Target, a diguanylate cyclase: MLQHYRMFAAYNAWANAFVYEEAAELSDDERKRDLGAFFRSVHATLNHVLYADRIWMTRFAGADTGPVKLDTILHDDFAALRDDREREDLRIIAFVDGMDAVRLEGTFSYTRGTPPKDYTDRYQTTLAHFFNHQTHHRGQVHAMLTMLGRPSPAIDLLYFLRSEDGRRFA

Starting binder, a 79-residue miniprotein: HRRKVSKREMRSFIRELLFEAEIEDEEFEEELLEVFEKAVKSEKPLELIRDFLKKKIPEEYVESLVSFARNYFDNVVNQ

A model of the two together, with the target as the first chain:
Amino acid sequence: MLQHYRMFAAYNAWANAFVYEEAAELSDDERKRDLGAFFRSVHATLNHVLYADRIWMTRFAGADTGPVKLDTILHDDFAALRDDREREDLRIIAFVDGMDAVRLEGTFSYTRGTPPKDYTDRYQTTLAHFFNHQTHHRGQVHAMLTMLGRPSPAIDLLYFLRSEDGRRFA
Amino acid sequence: HRRKVSKREMRSFIRELLFEAEIEDEEFEEELLEVFEKAVKSEKPLELIRDFLKKKIPEEYVESLVSFARNYFDNVVNQ
């Protein structure tokens, strides 16, 4: 189980690098164009994923997130968004690398929701949600890139596992 | 102007919205669905939704959810 989450952390960083590389080829107008997606645009969707990741990382660290607003835009500037995504991906890798099997088999507690409520959840299932949520929204961005006439990046997990960066997990 | 939207379609959107907003409340989901059912028949659907939300959730979240409801009306209901 621990090696699976280490794999997903490495995969997440790899997949984000390809998605952000393609997003960087768009104009700012194209990134912010409302395409009718749930979060409307590429830019807003990328902000949502980063925000959600930061929220969960704060909870894993035992800290209070404060109020959670689903339409939060962390960065209007794409270069700043990309830099922050890269830093967060390194933090995620370090977090999972710092876990051991005993901690992974355990639970953590946090407060969330409107109104706030206390939860105690397993690391295993919450990390599964964490990485699955990222993949879900990367799929939305992948589709939006196609709608904007761009080649969609090849970011299937299998492609990662066959790449130089992912071969050690295959 | 407004296409006929089923209760099932509205519920699907509402569930996604509440999941992303971290609102886990089945009673609230049902109440909001009832408000959406009235809103699709209203001249001012977003005002109905906003008025309901102001009564049920903290003010700082209201306009966020209204923004997603507006997108839903613009892209799904008012096709």
């Amino acid at each position: 189980m621990l090696q699976h989450y280490r794999m997903f952390a490495a995969y997440n960083a790899w997949a984000n690098a390809f998605v952000y590389e393609e997003a960087a080829e768009l104009s700012d107008d194209e990134r912010k164009r409302d395409l009718g997606a749930f979060f409307r645009s590429v830019h807003a969707t990328l902000n949502h994923v980063l925000y959600a990741d930061r929220i969960w990382m704060t909870r894993f660290a035992g800290a209070d997130t404060g109020p959670v607003k689903l339409d939060t835009i962390l960065h209007d500037d794409f270069a700043a968004l990309r830099d922050d995504r890269e830093r967060e991906d390194l933090r995620i890798i370090a977090f999972v690398d710092g876990m051991d099997a005993v901690r992974l088999e355990g639970t953590f507690s946090y407060t969330r929701g409107t109104p706030p409520k206390d939860y105690t959840d397993r690391y295993q299932t919450t990390l599964a949600h964490f990485f699955n949520h990222q993949t879900h929204h990367r799929g939305q961005v992948h589709a939006m890139l196609t709608m904007l006439g761009r080649p969609s990046p090849a970011i299937d997990l299998l492609y990662f596992l066959r790449s130089e960066d992912g071969r050690r997990f295959a | 102007h407004r296409r006929k939207v089923s209760k099932r379609e509205m519920r699907s959107f509402i569930r996604e919205l509440l999941f992303e907003a971290e609102i886990e409340d089945e009673e609230f989901e049902e109440e909001l669905l009832e408000v959406f059912e009235k809103a699709v028949k209203s001249e001012k659907p977003l005002e109905l939704i906003r008025d309901f939300l102001k009564k049920k959730i903290p003010e700082e979240y209201v306009e966020s959810l209204v923004s997603f409801a507006r997108n839903y009306f613009d892209n799904v209901v008012n096709q």

The site on the target consisted mostly of loops, spanning Asp34 to Arg40, Pro67 to Asp71, and Gly113 to Thr114. Beside them lay Arg112 on a strand and Arg59, His133 and His137 on helices. The binder met this surface with helix 1, the loop after it, and helix 4 with the loop leading into it.

All structures and changes in binding were computed, and none was measured. Each step made substitutions in the incumbent, the best binder up to that point, and was judged against it.

## Step 1: positions 23 and 75

After methionine in place of Ile23 and histidine in place of Asn75, predicted affinity improved. In the loop after helix 1, Ile23 had only grazed target Thr114, whereas the longer, more flexible methionine settled against it. On helix 4, His75 kept the contact with target Gly36 and added a hydrogen bond to target Asp34, a natural partner for an imidazole. Binder Ala21 also came against target Leu70. Either substitution could have supplied the gain, and both were carried forward.

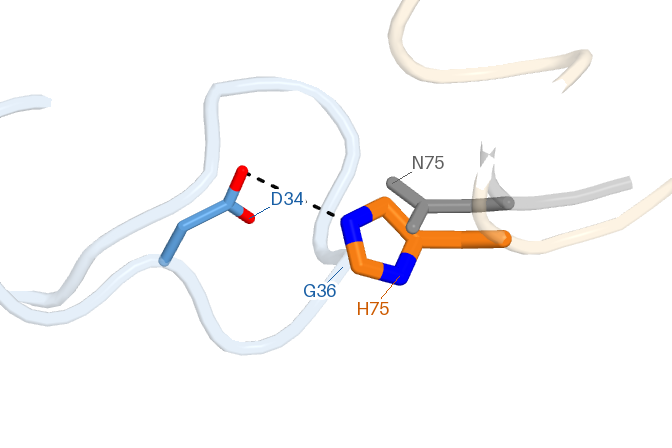
Histidine (orange) in place of Asn75 (gray), with target Asp34 and Gly36 (blue). Only one of the repeated predictions is pictured each time, with dashes for its possible hydrogen bonds; the discussion ignores those that don't recur across predictions.

## Step 2: positions 19 and 23

Lysine in place of Phe19, with isoleucine in place of Met23, gave weaker predicted binding than the incumbent. The helix 1 phenylalanine had rested against target His129, but lysine found no lasting partner. Isoleucine again scarcely reached target Thr114, and binder Ala21 left target Leu70. Lost packing was the likely cost, and the pair was discarded.

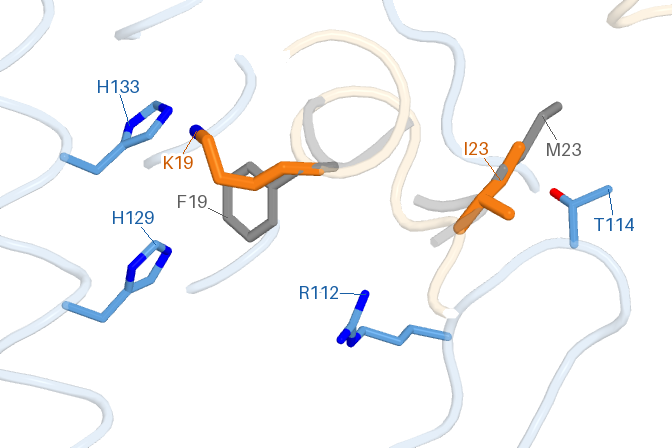
Lysine in place of Phe19 and isoleucine in place of Met23, with target Arg112, Thr114, His129 and His133.

## Step 3: positions 58 and 71

With glutamine in place of Pro58 and tyrosine in place of Asn71, the prediction was for weakened binding. Pro58, in the loop before helix 4, had leaned on target Thr114, a contact glutamine did not maintain. Asn71 on helix 4 had hydrogen-bonded to the backbone of target Ala37 and lain against target Arg40. The bulkier tyrosine bonded to the target's Gly36 backbone instead and touched Gly36 and Ala37, giving up Arg40. The new contacts apparently did not repay the losses.

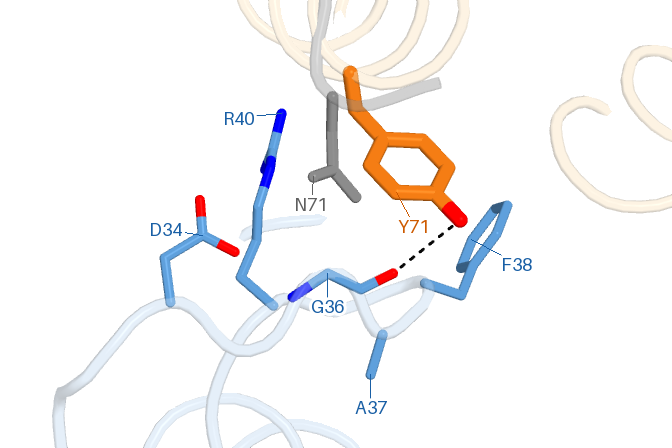
Tyrosine in place of Asn71, with target Gly36, Ala37 and Arg40.

## Step 4: positions 13 and 19

Histidine in place of Phe13 and tyrosine in place of Phe19 lowered predicted affinity. No contact disappeared: His13 on helix 1 still met target Phe38, and Tyr19 added a hydrogen bond to target His129 while staying against it. The contacts therefore did not explain the result, although a smaller, more polar ring may have been a poorer neighbor for target Phe38.

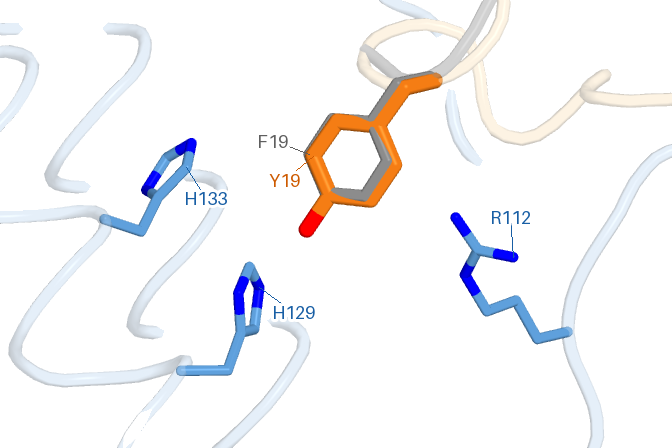
Tyrosine in place of Phe19, with target Arg112, His129 and His133.

## Step 5: positions 20 and 61

With lysine in place of Glu20 and phenylalanine in place of Tyr61, modelled binding moved upward. Glu20 on helix 1 had hydrogen-bonded to target His48 and His137 while lying against target Phe38, Phe39 and Leu70. Lysine lost those bonds but kept the nonpolar contacts, which suit its long hydrocarbon stem. Burying a carboxylate among such residues may have cost more than its bonds returned.

On helix 4, Phe61 added target Pro67 to the tyrosine's contacts with target Lys69 and Thr114. Binder Phe19 lost touch with target His129. Both substitutions entered the incumbent.

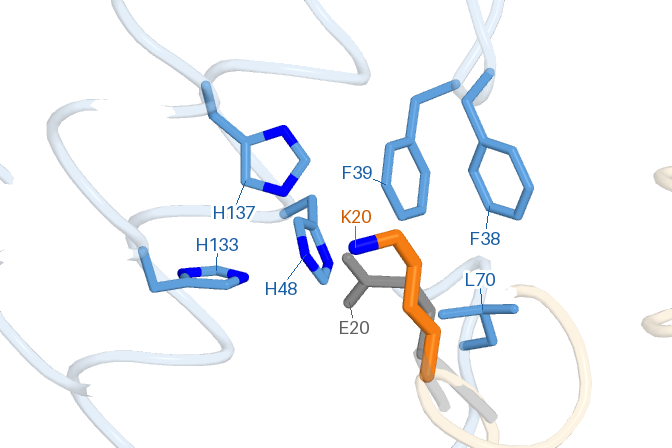
Lysine in place of Glu20, with target Phe38, Phe39, His48, Leu70 and His137.

## Step 6: positions 17 and 22

Predicted binding with phenylalanine in place of Leu17 and proline in place of Glu22 worsened greatly. The variant could not be placed reliably, so only its former contacts could be read. Glu22, in the loop, had formed salt bridges with target Arg59 and Arg112, touched target Val68, and shared a backbone hydrogen bond with target Thr114. Proline has neither a charge nor a backbone NH. Leu17 on helix 1 had only brushed target Phe38 and Leu70, but a larger ring there might also have disturbed the fit.

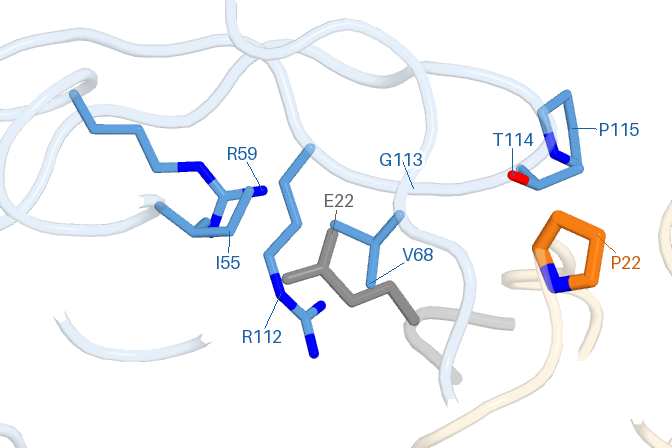
Proline in place of Glu22, laid onto the earlier design's pose, with target Arg59, Val68, Arg112 and Thr114.

## Step 7: positions 16 and 64

After lysine in place of Glu16 and aspartate in place of Ser64, predicted affinity was sharply reduced. Again no dependable arrangement emerged. Ser64 on helix 4 had hydrogen-bonded to target Asp71, so aspartate probably set one negative charge against another. Glu16 on helix 1 had lain against target Phe38, and reversing its charge may have contributed too.

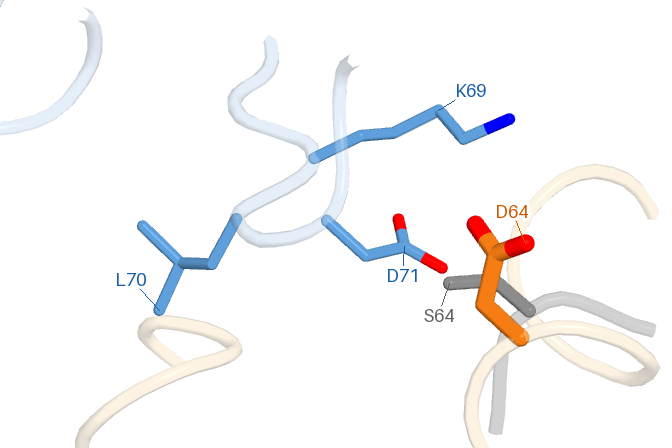
Aspartate in place of Ser64, with target Lys69, Leu70 and Asp71.

## Step 8: positions 61 and 64

Tyrosine in place of Phe61, with threonine in place of Ser64, was predicted to be about equivalent to the incumbent. Threonine preserved the hydrogen bond to target Asp71 and, with its extra methyl group, also nestled against target Leu70 and Asp71. Tyrosine gave up target Pro67, and binder Ala21 lost target Leu70. A gain and a loss may have cancelled, and the incumbent stayed.

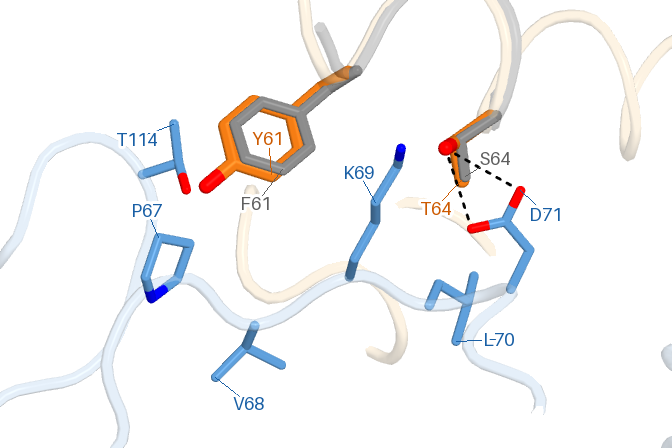
Tyrosine in place of Phe61 and threonine in place of Ser64, with target Pro67, Lys69, Leu70 and Asp71.

## Step 9: positions 24, 64, 67 and 70

The substitutions were aspartate in place of Glu24, threonine in place of Ser64, glycine in place of Ser67 and glutamate in place of Arg70, and predicted binding improved. On helix 4, Arg70 had hovered near the like-charged target Arg40, whereas glutamate formed a salt bridge with it. Thr64 lay against target Leu70 and hydrogen-bonded to target Lys69 as well as Asp71.

Asp24 in the loop retained the salt bridge to target Arg112, and Gly67 retained a backbone hydrogen bond to target Arg40. The new contacts at 64 and 70 offered a plausible explanation, though neither was tested alone. All four were carried forward.

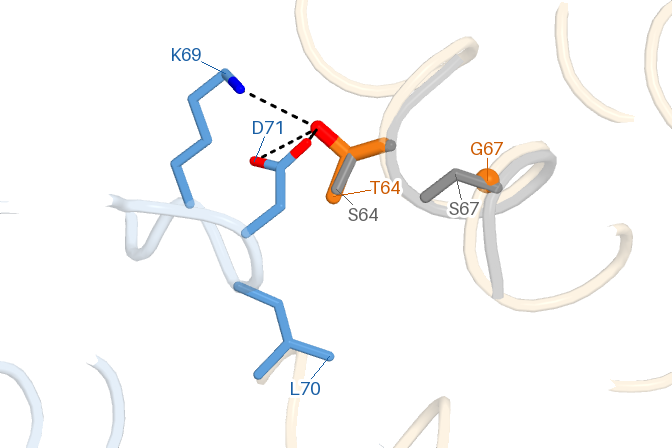
Threonine in place of Ser64 and glycine in place of Ser67, with target Lys69, Leu70 and Asp71.

## Step 10: positions 20 and 61

Glutamate in place of Lys20 and tyrosine in place of Phe61 lowered predicted affinity. Glutamate hydrogen-bonded to target His48, His133 and His137 and still touched target Leu70, but left target Phe38 and Phe39. Tyrosine again lost target Pro67, and binder Thr64 lost its bond to target Lys69. This reversal of step 5 suggested that nonpolar contact mattered more here than bonds to the histidines.

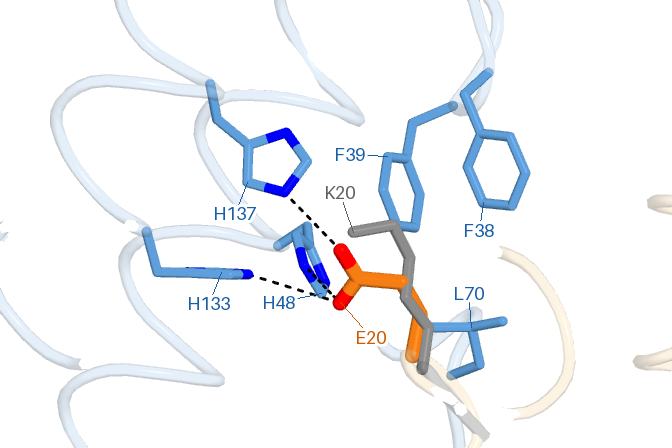
Glutamate in place of Lys20, with target Phe38, Phe39, His48, His133 and His137.

## Step 11: positions 13, 16, 22 and 61

With tyrosine in place of Phe13, threonine in place of Glu16, leucine in place of Glu22 and threonine in place of Phe61, modelled binding moved far downward. The binder's position became uncertain. Leucine could not pair with target Arg59 and Arg112, and threonine offered much less surface than the ring that had covered target Pro67, Lys69 and Thr114. Two neighbors of target Phe38 changed as well, so no single cause could be assigned.

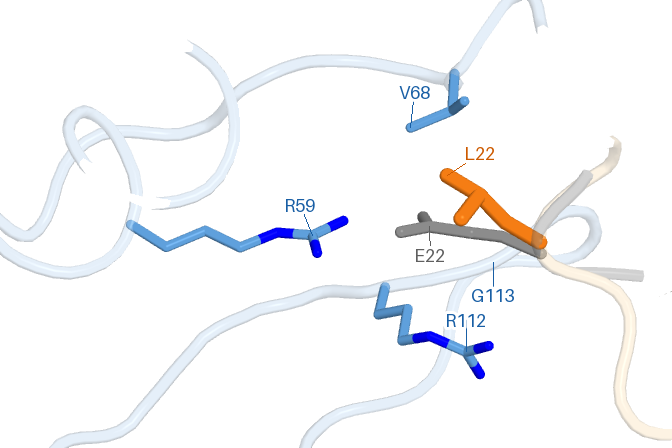
Leucine in place of Glu22, laid onto the earlier design's pose, with target Arg59, Val68 and Arg112.

## Step 12: positions 23 and 64

Predicted binding with serine in place of Met23 and histidine in place of Thr64 worsened greatly. Serine traded packing against target Thr114 for a hydrogen bond to its backbone. Histidine abandoned target Leu70 and Asp71, lying against target Pro67 and Lys69 and bonding to the backbone of target Val68.

The whole binder shifted, perhaps because the ring did not fit where threonine had. Binder Phe13, Glu16 and Leu17 all left target Phe38. New contacts from binder Phe19 to target Phe38 and Leu70, and a backbone bond from binder Lys20 to that leucine, evidently did not compensate.

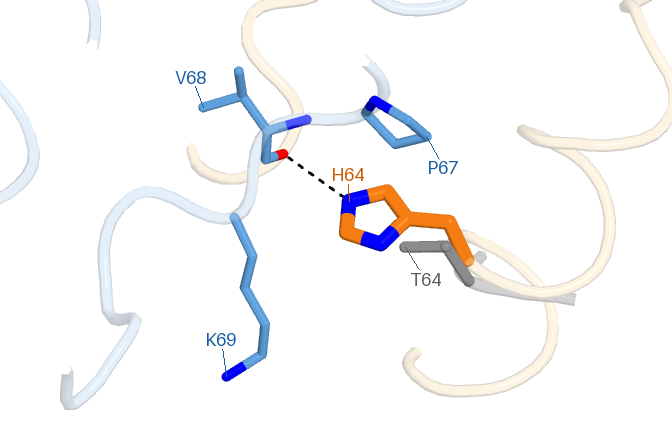
Histidine in place of Thr64, with the old binder laid onto the new pose beside target Pro67, Val68 and Lys69.

## Step 13: positions 16 and 22

After phenylalanine in place of Glu16 and serine in place of Glu22, predicted affinity fell steeply. No trustworthy binding geometry was found. Serine, short and neutral, could not reproduce the salt bridges to target Arg59 and Arg112. Phenylalanine might have seemed a good partner for target Phe38, but its own effect could not be separated.

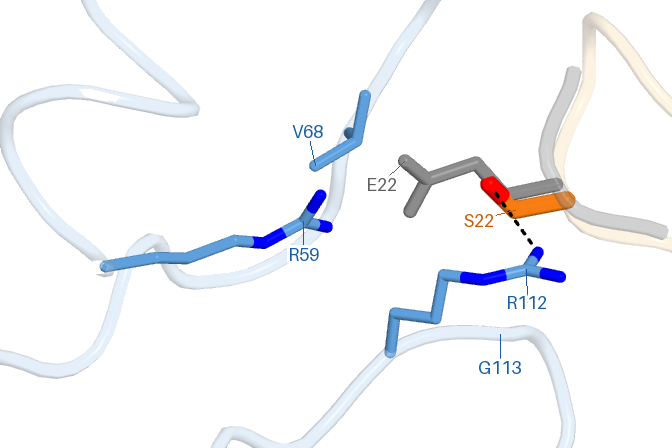
Serine in place of Glu22, with target Arg59, Val68 and Arg112.

## Step 14: positions 17 and 60

Histidine in place of Leu17, with aspartate in place of Glu60, gave far weaker predicted binding than the incumbent. The complex could not be modelled with confidence. In this incumbent Leu17 sat against target Phe38, while Glu60 on helix 4 only skimmed target Pro67 and Lys69. A polar ring at a hydrophobic contact seemed a likelier cause than shortening a peripheral acid, but that remained an inference.

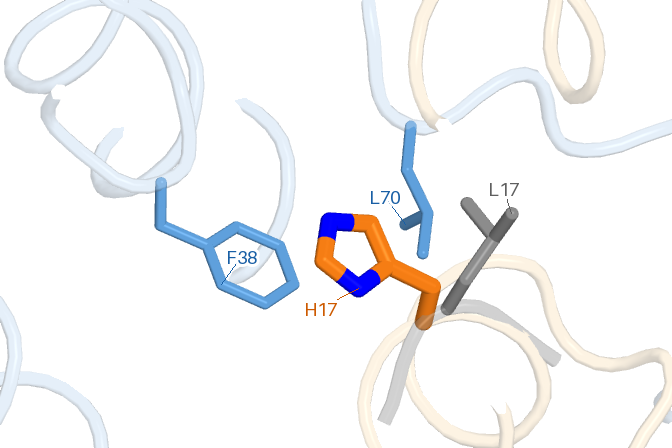
Histidine in place of Leu17, with target Phe38 and Leu70.

## Step 15: positions 13 and 71

With tryptophan in place of Phe13 and serine in place of Asn71, the prediction was for essentially unchanged binding. Tryptophan maintained the contact with target Phe38. Serine stayed against target Arg40 but lost the asparagine's hydrogen bonds to the backbone of target Ala37 and Phe38. Either those bonds mattered little or the larger ring offset their loss. The incumbent was retained.

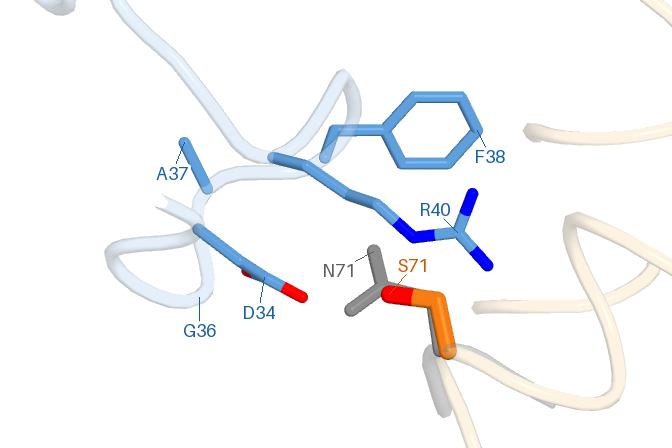
Serine in place of Asn71, with target Ala37, Phe38 and Arg40.

## Step 16: positions 13, 16, 23 and 24

Tyrosine in place of Phe13, arginine in place of Glu16, glycine in place of Met23 and glutamate in place of Asp24 greatly lowered predicted affinity. Glu24 kept the salt bridge to target Arg112, but glycine hardly met target Thr114, and neither Tyr13 nor Arg16 held on to the target.

The binder moved much as in step 12, with its Phe19 reaching target Phe38 and Leu70 and its Lys20 bonding to that leucine's backbone. Binder Leu17 and Lys20 left target Phe38, and binder Phe19 lost a backbone bond to target Arg112. Both shifted variants had a small residue at 23, hinting that bulk there helped hold the binder in register.

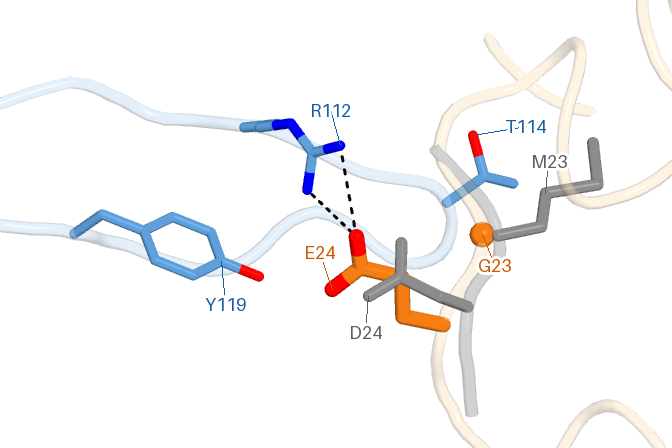
Glutamate in place of Asp24 and glycine in place of Met23, with target Arg112, Thr114 and Tyr119.

## The resulting design

The best design was the one from step 9, which also carried the substitutions of steps 1 and 5. It was predicted to bind far better than the starting binder, with a confidently modelled interface.

Final binder: HRRKVSKREMRSFIRELLFKAEMDDEEFEEELLEVFEKAVKSEKPLELIRDFLKKKIPEEFVETLVGFAENYFDHVVNQ

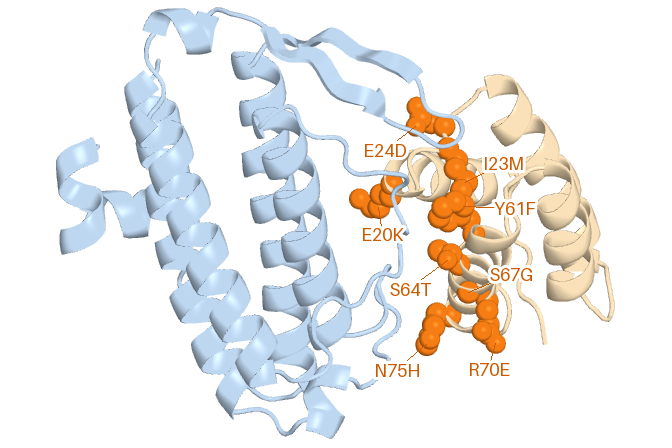
The final complex, with the target in pale blue, the binder in pale orange and the side chains that differ from the start as orange spheres.

## What the predictions favored

Because substitutions always came in groups, these preferences were inferred from patterns. The predictions favored nonpolar cover for target Phe38, Phe39 and Leu70, supplied by the binder's Phe13, Leu17, Ala21, Phe68 and the stems of Glu16 and Lys20. Tryptophan appeared tolerable at 13. Binder Met23, Pro58 and Phe61 enclosed target Thr114, with the phenylalanine also reaching target Pro67.

They favored acids facing the target's arginines: Glu22 for Arg59 and Arg112, Asp24 for Arg112, and Glu70 for Arg40. Binder position 64 suited a small hydroxyl side chain beside target Asp71, and His75 gave target Asp34 a hydrogen-bond partner.

Every variant that replaced the binder's Glu16, Leu17 or Glu22 was predicted to bind far worse, as were those with serine or glycine at 23, or aspartate or histidine at 64. The predictions argued against those changes, and against giving up nonpolar packing merely to add hydrogen bonds.